Interviewer: What is the target?

Designer: PurS from Leptospiraceae, a subunit of phosphoribosylformylglycinamidine synthase, an enzyme of purine biosynthesis.

Interviewer: Its sequence is: MYIAKIQVVLKESVLDPQGSTVKKVLSEVGEKSVQDVRVGKYIELKIDAPSEEVARKDVERLCDKILVNHIIETYSMNIQKI

The starting binder, an 89-residue helical miniprotein, is: SKEEKRERLMEKAVEEGLKGVMEGFEKEPTLENAMDGFLKFSKEIQKKFTFEEAMRVVKEAAKKAIEALKKEDEKVGKEFEKIMNQLYQ

Predicted complex (target, then binder):
Amino acid sequence: MYIAKIQVVLKESVLDPQGSTVKKVLSEVGEKSVQDVRVGKYIELKIDAPSEEVARKDVERLCDKILVNHIIETYSMNIQKI
Amino acid sequence: SKEEKRERLMEKAVEEGLKGVMEGFEKEPTLENAMDGFLKFSKEIQKKFTFEEAMRVVKEAAKKAIEALKKEDEKVGKEFEKIMNQLYQ
Repeated sequence: MYIAKIQVVLKESVLDPQGSTVKKVLSEVGEKSVQDVRVGKYIELKIDAPSEEVARKDVERLCDKILVNHIIETYSMNIQKI
Repeated sequence: SKEEKRERLMEKAVEEGLKGVMEGFEKEPTLENAMDGFLKFSKEIQKKFTFEEAMRVVKEAAKKAIEALKKEDEKVGKEFEKIMNQLYQ
């Protein structure tokens, strides 16, 4: 049994409205040193697989096909045995 | 006035965005190429405008691009619209 911890973020070329809203709020409360804010998704998958290598390939396939819209997003992930 | 000049710059930027999308689409008529044109435009707009101005420009360019793409290829236009709604709704 493995857990994949996946971080999905918008590509840099995409304007991030949620990040901009957070930055505006931070500025309004006096945190003016914050230069940029980006907001992404965090996904945890628990997956049954015979090895870490198989689990990694299965998770990568799910990211590539389903979990991540590669037109507007990128991702990183790590896998841990549980 | 300064405001009138700023609004003309934003209107010009909107038309540049539409042009970028349609030029990308004309290379190969795919969603990926239309989006590449849009994202290149979006990157340049962030250098020229405040966030609020950039959001106005990008949203208006997206509306025009959706209409133009739907006329050329309804499936690509609908897929582009779906992404724009996800991002900027």

Where does it sit?

Designer: Its second, third and fourth helices cover target loops bearing Val14, Leu15, Ile71 and Ile72, plus the helix bearing Pro17, Ser20 and Lys24. All structures and binding changes here are computational predictions, not observations. Each mutant alters the parent, the best binder so far.

Interviewer: Helix 2's Leu39 touches target Val14, and helix 3's Met55 touches target Leu15 and Pro17. What do leucine 39 to glutamine and methionine 55 to phenylalanine do to predicted affinity?

Designer: They lower it, and the binder has no reliable placement. A polar amide may suit Val14 poorly, or the ring may crowd Pro17; this pair cannot separate the two.

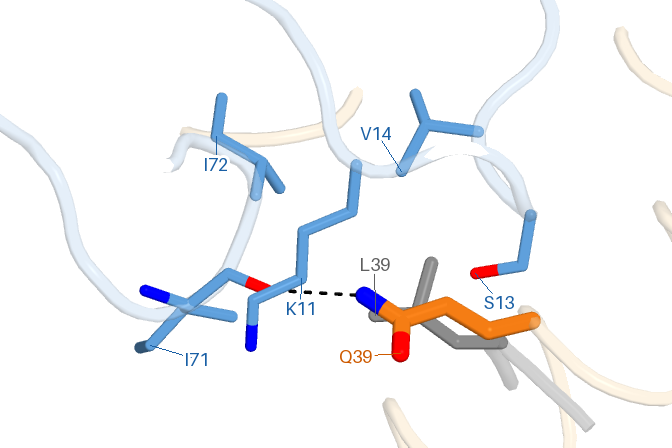
Leucine 39 to glutamine near target Ser13, Val14 and Ile71, with the old side chain gray, the new one orange and target residues blue. Only one of the repeated predictions is pictured each time, with dashes for its possible hydrogen bonds; the text counts only contacts that most of the models share.

Interviewer: On helix 4, Gln86 grazes target Asn69 and Ile72, while Leu87 meets target Val14 and Ile72. Would glutamine 86 to valine with leucine 87 to phenylalanine be a step backward?

Designer: Yes, predicted binding worsens greatly, with no trustworthy pose. Valine branches at its first side-chain carbon and phenylalanine is bulky, so either might disturb the fit.

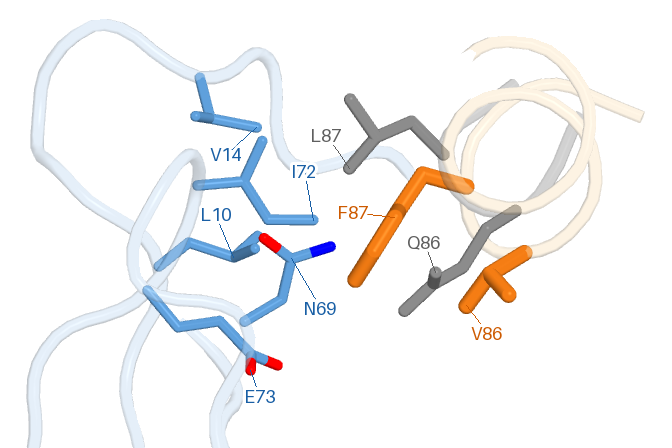
Glutamine 86 to valine and leucine 87 to phenylalanine near target Val14, Asn69 and Ile72.

Interviewer: In helix 2, Leu31 touches target Ile71, and Leu39 still meets Val14. Give me a call on leucine 31 to isoleucine with leucine 39 to asparagine: keep, cut, or indifferent?

Designer: Keep; predicted binding improves, making this the parent. Ile31 retains Ile71, and Asn39 reaches target Ser13 as well as Val14. Binder Glu32 gains Ile71, Lys43 gains Ser13, and Ser42 trades its hydrogen bond to Ser13's backbone for contact with Leu15, which Phe51 and Met55 release. A compact polar residue may suit this loop, though neither mutation earns credit alone.

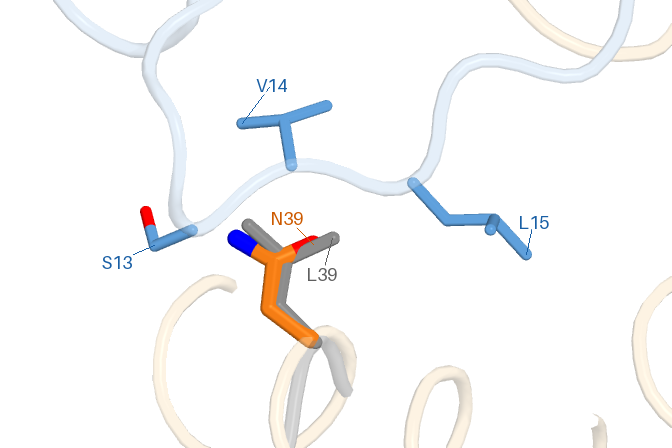
Leucine 39 to asparagine near target Ser13, Val14 and Leu15, with the old binder overlaid on the new pose.

Interviewer: Helix 3's Phe51 now lies against target Ser20, Thr21 and Lys24, and Leu87 against target Leu10, Val14, Pro17 and Ile72. Does phenylalanine 51 to leucine with leucine 87 to alanine retain, exceed, or fall short of the parent's binding?

Designer: It falls far short in the prediction, and no pose is dependable. Both side chains shrink, probably sacrificing nonpolar contact in separate places.

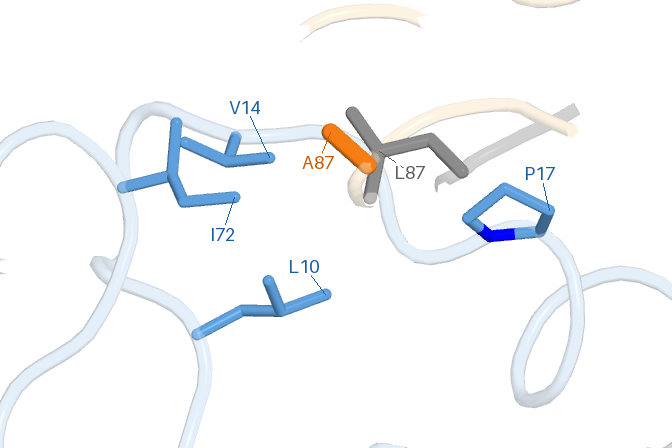
Leucine 87 to alanine near target Leu10, Val14, Pro17 and Ile72.

Interviewer: Helix 2's Glu44 has no lasting target contact. Does glutamate 44 to lysine do anything to binding at all?

Designer: Yes, it is predicted to weaken it. The lysine also stays clear. Binder Met55 gains target Pro17, but Leu87 loses it, Ser42 loses Leu15 and Phe51 loses Thr21. The charge reversal may act indirectly; the contacts don't show how.

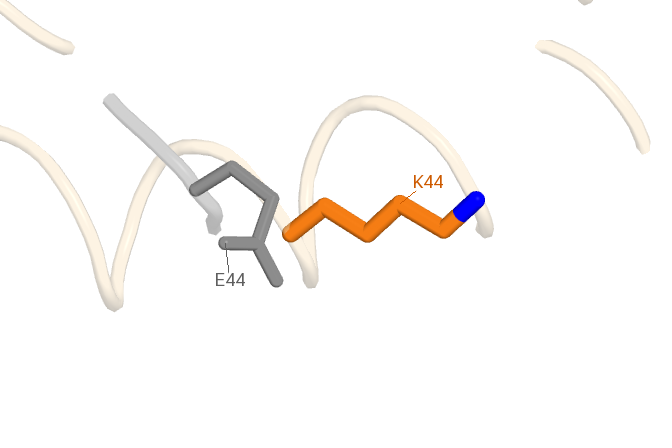
Glutamate 44 to lysine, with no target residue near enough to draw.

Interviewer: Would phenylalanine 51 to leucine alone, replacing the ring against target Ser20, Thr21 and Lys24, hurt how this binder sticks?

Designer: Yes, it's predicted to hurt. Leucine keeps only Ser20, suggesting the ring's breadth matters. Gains elsewhere, including a hydrogen bond from binder Tyr88 to target Leu15's backbone, don't compensate. The earlier pair fares worse still, so alanine 87 probably adds its own damage.

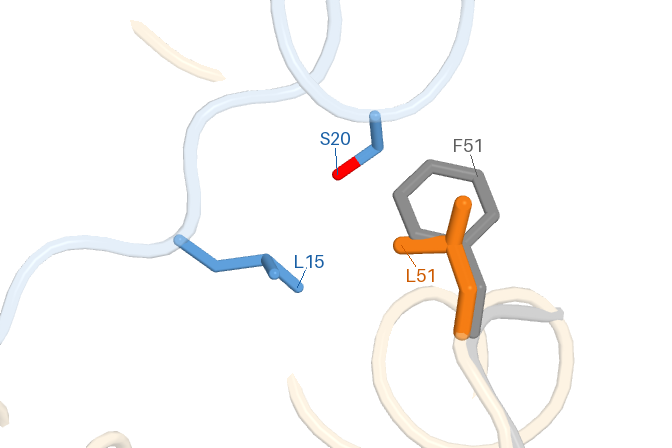
Phenylalanine 51 to leucine near target Leu15 and Ser20, with the old binder overlaid on the new pose.

Interviewer: Met55 now only brushes target Pro17. What does methionine 55 to phenylalanine alone do to affinity?

Designer: It lowers predicted affinity sharply and leaves the docking uncertain. A rigid ring probably cannot fit where flexible methionine does, so light contact needn't mean spare room.

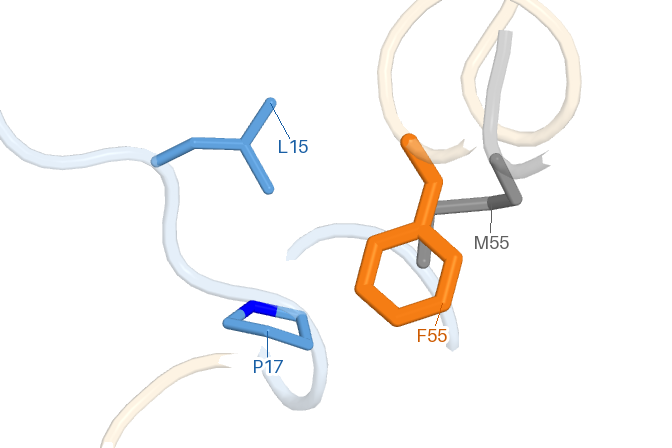
Methionine 55 to phenylalanine near target Leu15 and Pro17.

Interviewer: Gln86 skims target Asn69, Ile72 and Glu73. Would glutamine 86 to histidine be a step backward?

Designer: Yes, modelled binding worsens. Histidine stays lightly against Ile72 and Glu73 but misses Asn69. Glutamine's flexible amide may suit this partly polar edge better, though such faint contacts explain little.

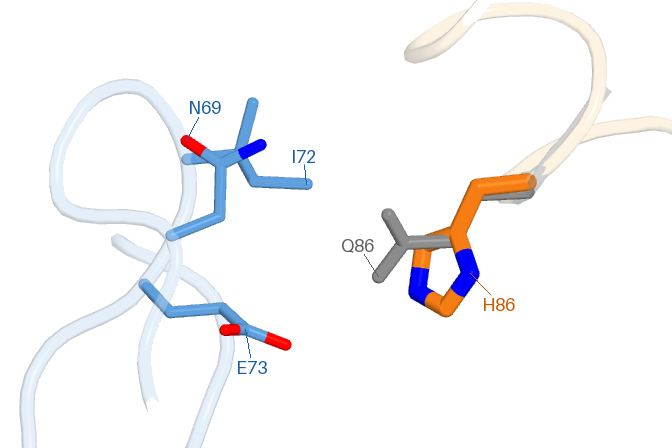
Glutamine 86 to histidine near target Asn69, Ile72 and Glu73.

Interviewer: Helix 2's Lys43 rests on target Ser13. Your call on lysine 43 to serine: keep, cut, or indifferent?

Designer: Cut; computed binding worsens. Serine hardly reaches Ser13, and binder Glu32, Asn39 and Ser42 each lose a contact, although Met55 and Val58 gain some. Lysine's length may help seat helix 2 along the loop.

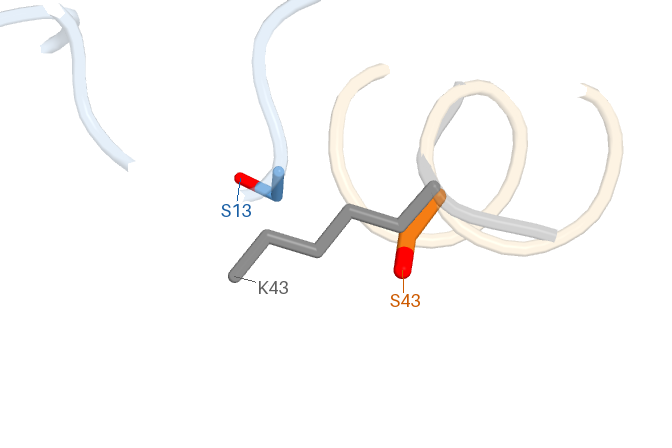
Lysine 43 to serine near target Ser13, with the old binder overlaid on the new pose.

Interviewer: Glu32 touches target Ile71, and helix 3's Glu52 forms a salt bridge with target Lys24. Does glutamate 32 to asparagine with glutamate 52 to proline retain, exceed, or fall short of the parent's binding?

Designer: It is predicted to fall short. Asn32 only grazes Ile71, and the salt bridge disappears. Proline, lacking a backbone amide hydrogen, could also disturb the helix. Either mutation may be responsible.

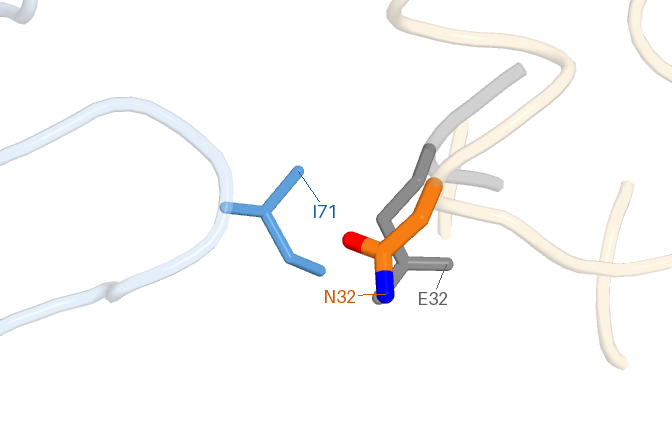
Glutamate 32 to asparagine near target Ile71.

Interviewer: Leu87 sits among target Leu10, Val14, Pro17 and Ile72, and neighboring Tyr88 touches Pro17. Does leucine 87 to phenylalanine with tyrosine 88 to isoleucine affect binding at all?

Designer: Yes, it greatly weakens predicted binding, and no convincing complex emerges. Both mutants containing Phe87 fare badly, hinting at crowding, but losing tyrosine's ring against proline could also matter.

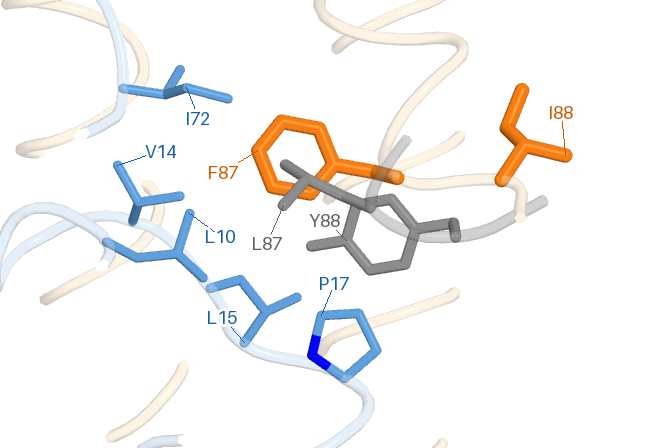
Leucine 87 to phenylalanine and tyrosine 88 to isoleucine near target Val14, Pro17 and Ile72.

Interviewer: Would leucine 87 to arginine, amid those same target residues, hurt how the binder sticks?

Designer: Yes, it's predicted to hurt badly, with no settled pose. This isolates position 87: a long, charged side chain probably cannot replace leucine's snug fit in that nonpolar cluster.

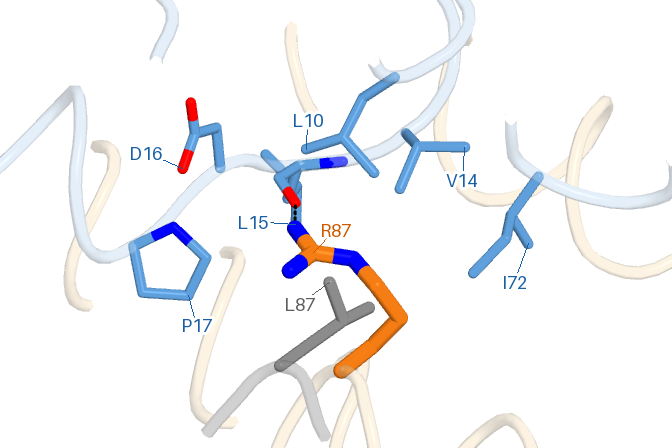
Leucine 87 to arginine near target Leu10, Val14, Pro17 and Ile72.

Interviewer: Gly20 and Glu26, in binder helix 1, make no steady contact with the target. What do glycine 20 to methionine and glutamate 26 to lysine do to affinity?

Designer: They raise predicted affinity, and both carry forward. Neither new residue engages the target, though binder Met55 gains Pro17. Replacing glycine could steady the helix, but the contacts don't explain the gain or assign credit.

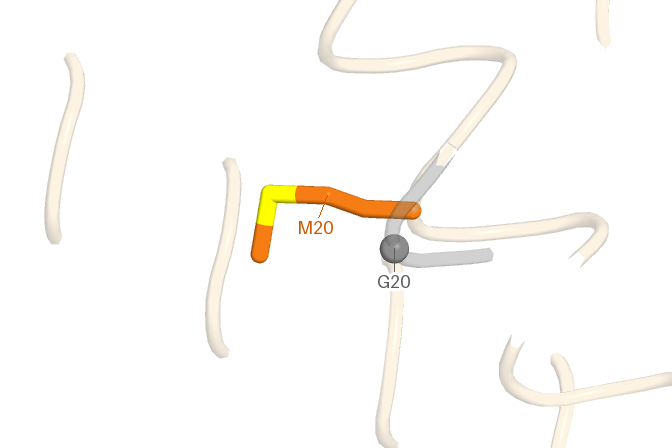
Glycine 20 to methionine, with no target residue near enough to draw.

Interviewer: Helix 3's Val58 has no persistent target contact in this parent. Would valine 58 to isoleucine be a step backward?

Designer: No, a predicted step forward, giving a new parent. Isoleucine just reaches target Leu15, while binder Met55 loosens from Pro17. The extra carbon may fill a little space while staying nonpolar.

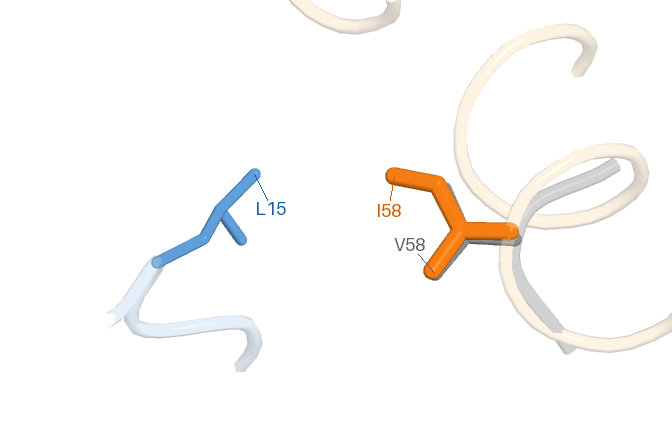
Valine 58 to isoleucine near target Leu15.

Interviewer: Helix 2's Ser42 lies against target Leu15. Keep, cut, or indifferent on serine 42 to lysine?

Designer: Cut; predicted binding worsens greatly, and the binder's position becomes unreliable. Lysine likely brings too much length and charge beside that leucine.

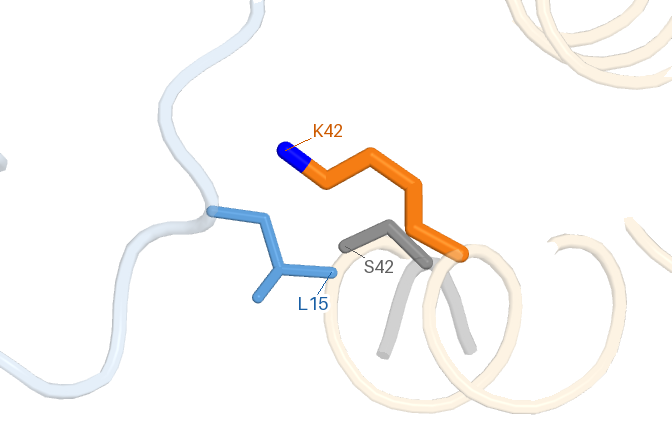
Serine 42 to lysine near target Leu15.

Interviewer: Asn39 meets target Ser13 and Val14. Does asparagine 39 to methionine retain, exceed, or fall short of the parent's binding?

Designer: It falls far short, by prediction. Methionine keeps only Val14. Binder Ser42 and Gln46 gain hydrogen bonds to Ser13's backbone, but Lys43 loses its bond to target Glu12's backbone, and Glu32 and Ser42 leave Ile71 and Leu15. The longer side chain apparently seats helix 2 less favorably.

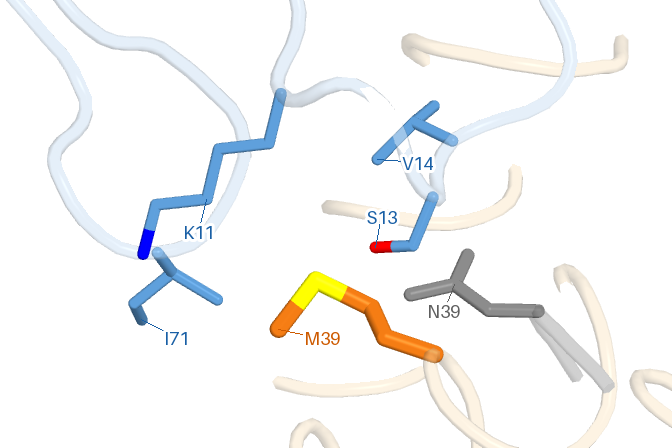
Asparagine 39 to methionine near target Ser13, Val14 and Ile71.

Interviewer: With Asn39 on that loop and Phe51 against target Ser20, Thr21 and Lys24, does asparagine 39 to phenylalanine with phenylalanine 51 to glutamate change binding at all?

Designer: Yes, it greatly weakens modelled binding. Phe39 adds target Ile71 and Ile72, while Glu51 hydrogen-bonds to Ser20 and pairs with target Lys23. Yet Glu51 misses Thr21 and Lys24, and binder Glu32, Ser42 and Lys43 suffer the same losses as with Met39. Either mutation could be costly; new contacts need not mean a better fit.

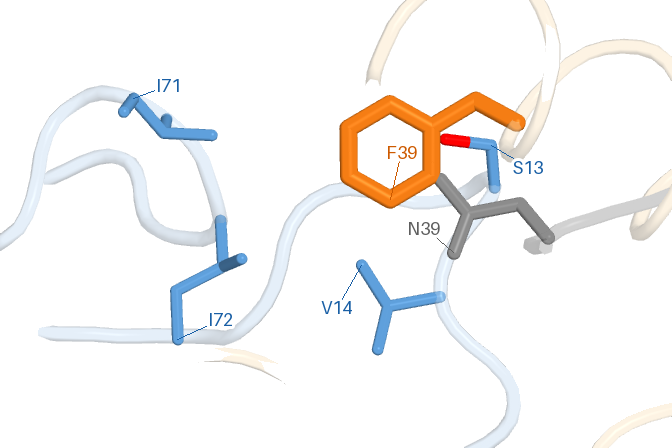
Asparagine 39 to phenylalanine near target Ser13, Val14, Ile71 and Ile72.

Interviewer: Glu52 pairs with target Lys24, and Leu87 occupies the nonpolar cluster. Would glutamate 52 to glutamine with leucine 87 to tryptophan hurt binding?

Designer: Yes, it's predicted to hurt severely, leaving no credible pose. Glutamine cannot form the salt bridge and tryptophan may overfill the cluster, but their effects aren't separable.

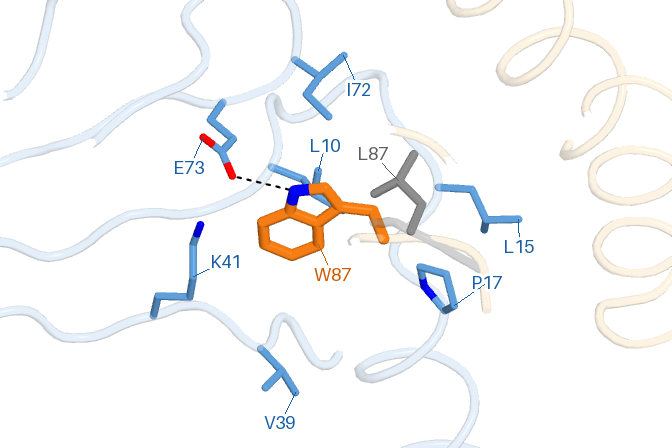
Leucine 87 to tryptophan near target Leu10, Pro17, Lys41 and Ile72.

Interviewer: Which design comes out best?

Designer: The one carrying Met20, Lys26, Ile31, Asn39 and Ile58. It is predicted to bind far better than the start, with a confidently modelled interface: SKEEKRERLMEKAVEEGLKMVMEGFKKEPTIENAMDGFNKFSKEIQKKFTFEEAMRVIKEAAKKAIEALKKEDEKVGKEFEKIMNQLYQ

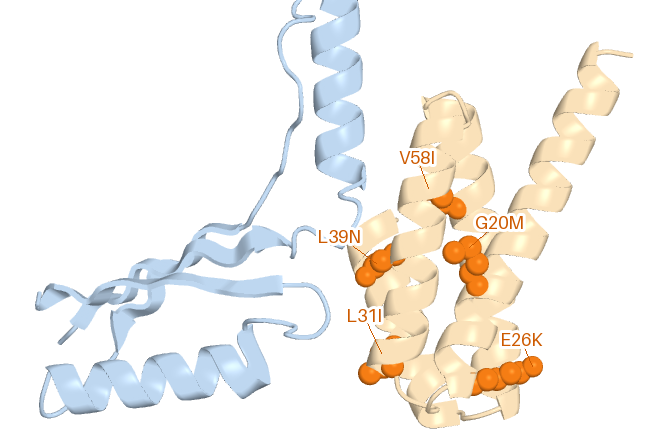
The final complex, target pale blue and binder pale orange, with side chains that differ from the start as orange spheres.

Interviewer: What does this target want from a binder?

Designer: The predictions favor closely fitted nonpolar side chains: Leu87 among target Leu10, Val14, Pro17 and Ile72, Tyr88 against Pro17, Ile31, Met35 and Ile83 around Ile71, and Ile58 near Leu15. Phe51 spreads a broad ring along the target helix, beside acidic Glu52, which pairs with Lys24.

Along the target's Glu12 to Leu15 loop, they favor compact, polar Asn39, small Ser42 and long Lys43. Binder Gln46 and Gln86 supply amides that hydrogen-bond to target Ser20 and Glu73.

They disfavor methionine at 39, lysine at 42 or 44, shortening 43, losing the ring at 51, adding one at 55 or 86, and charge at 87. Every mutant replacing Leu87 fares far worse, so that leucine is the residue they most consistently favor keeping.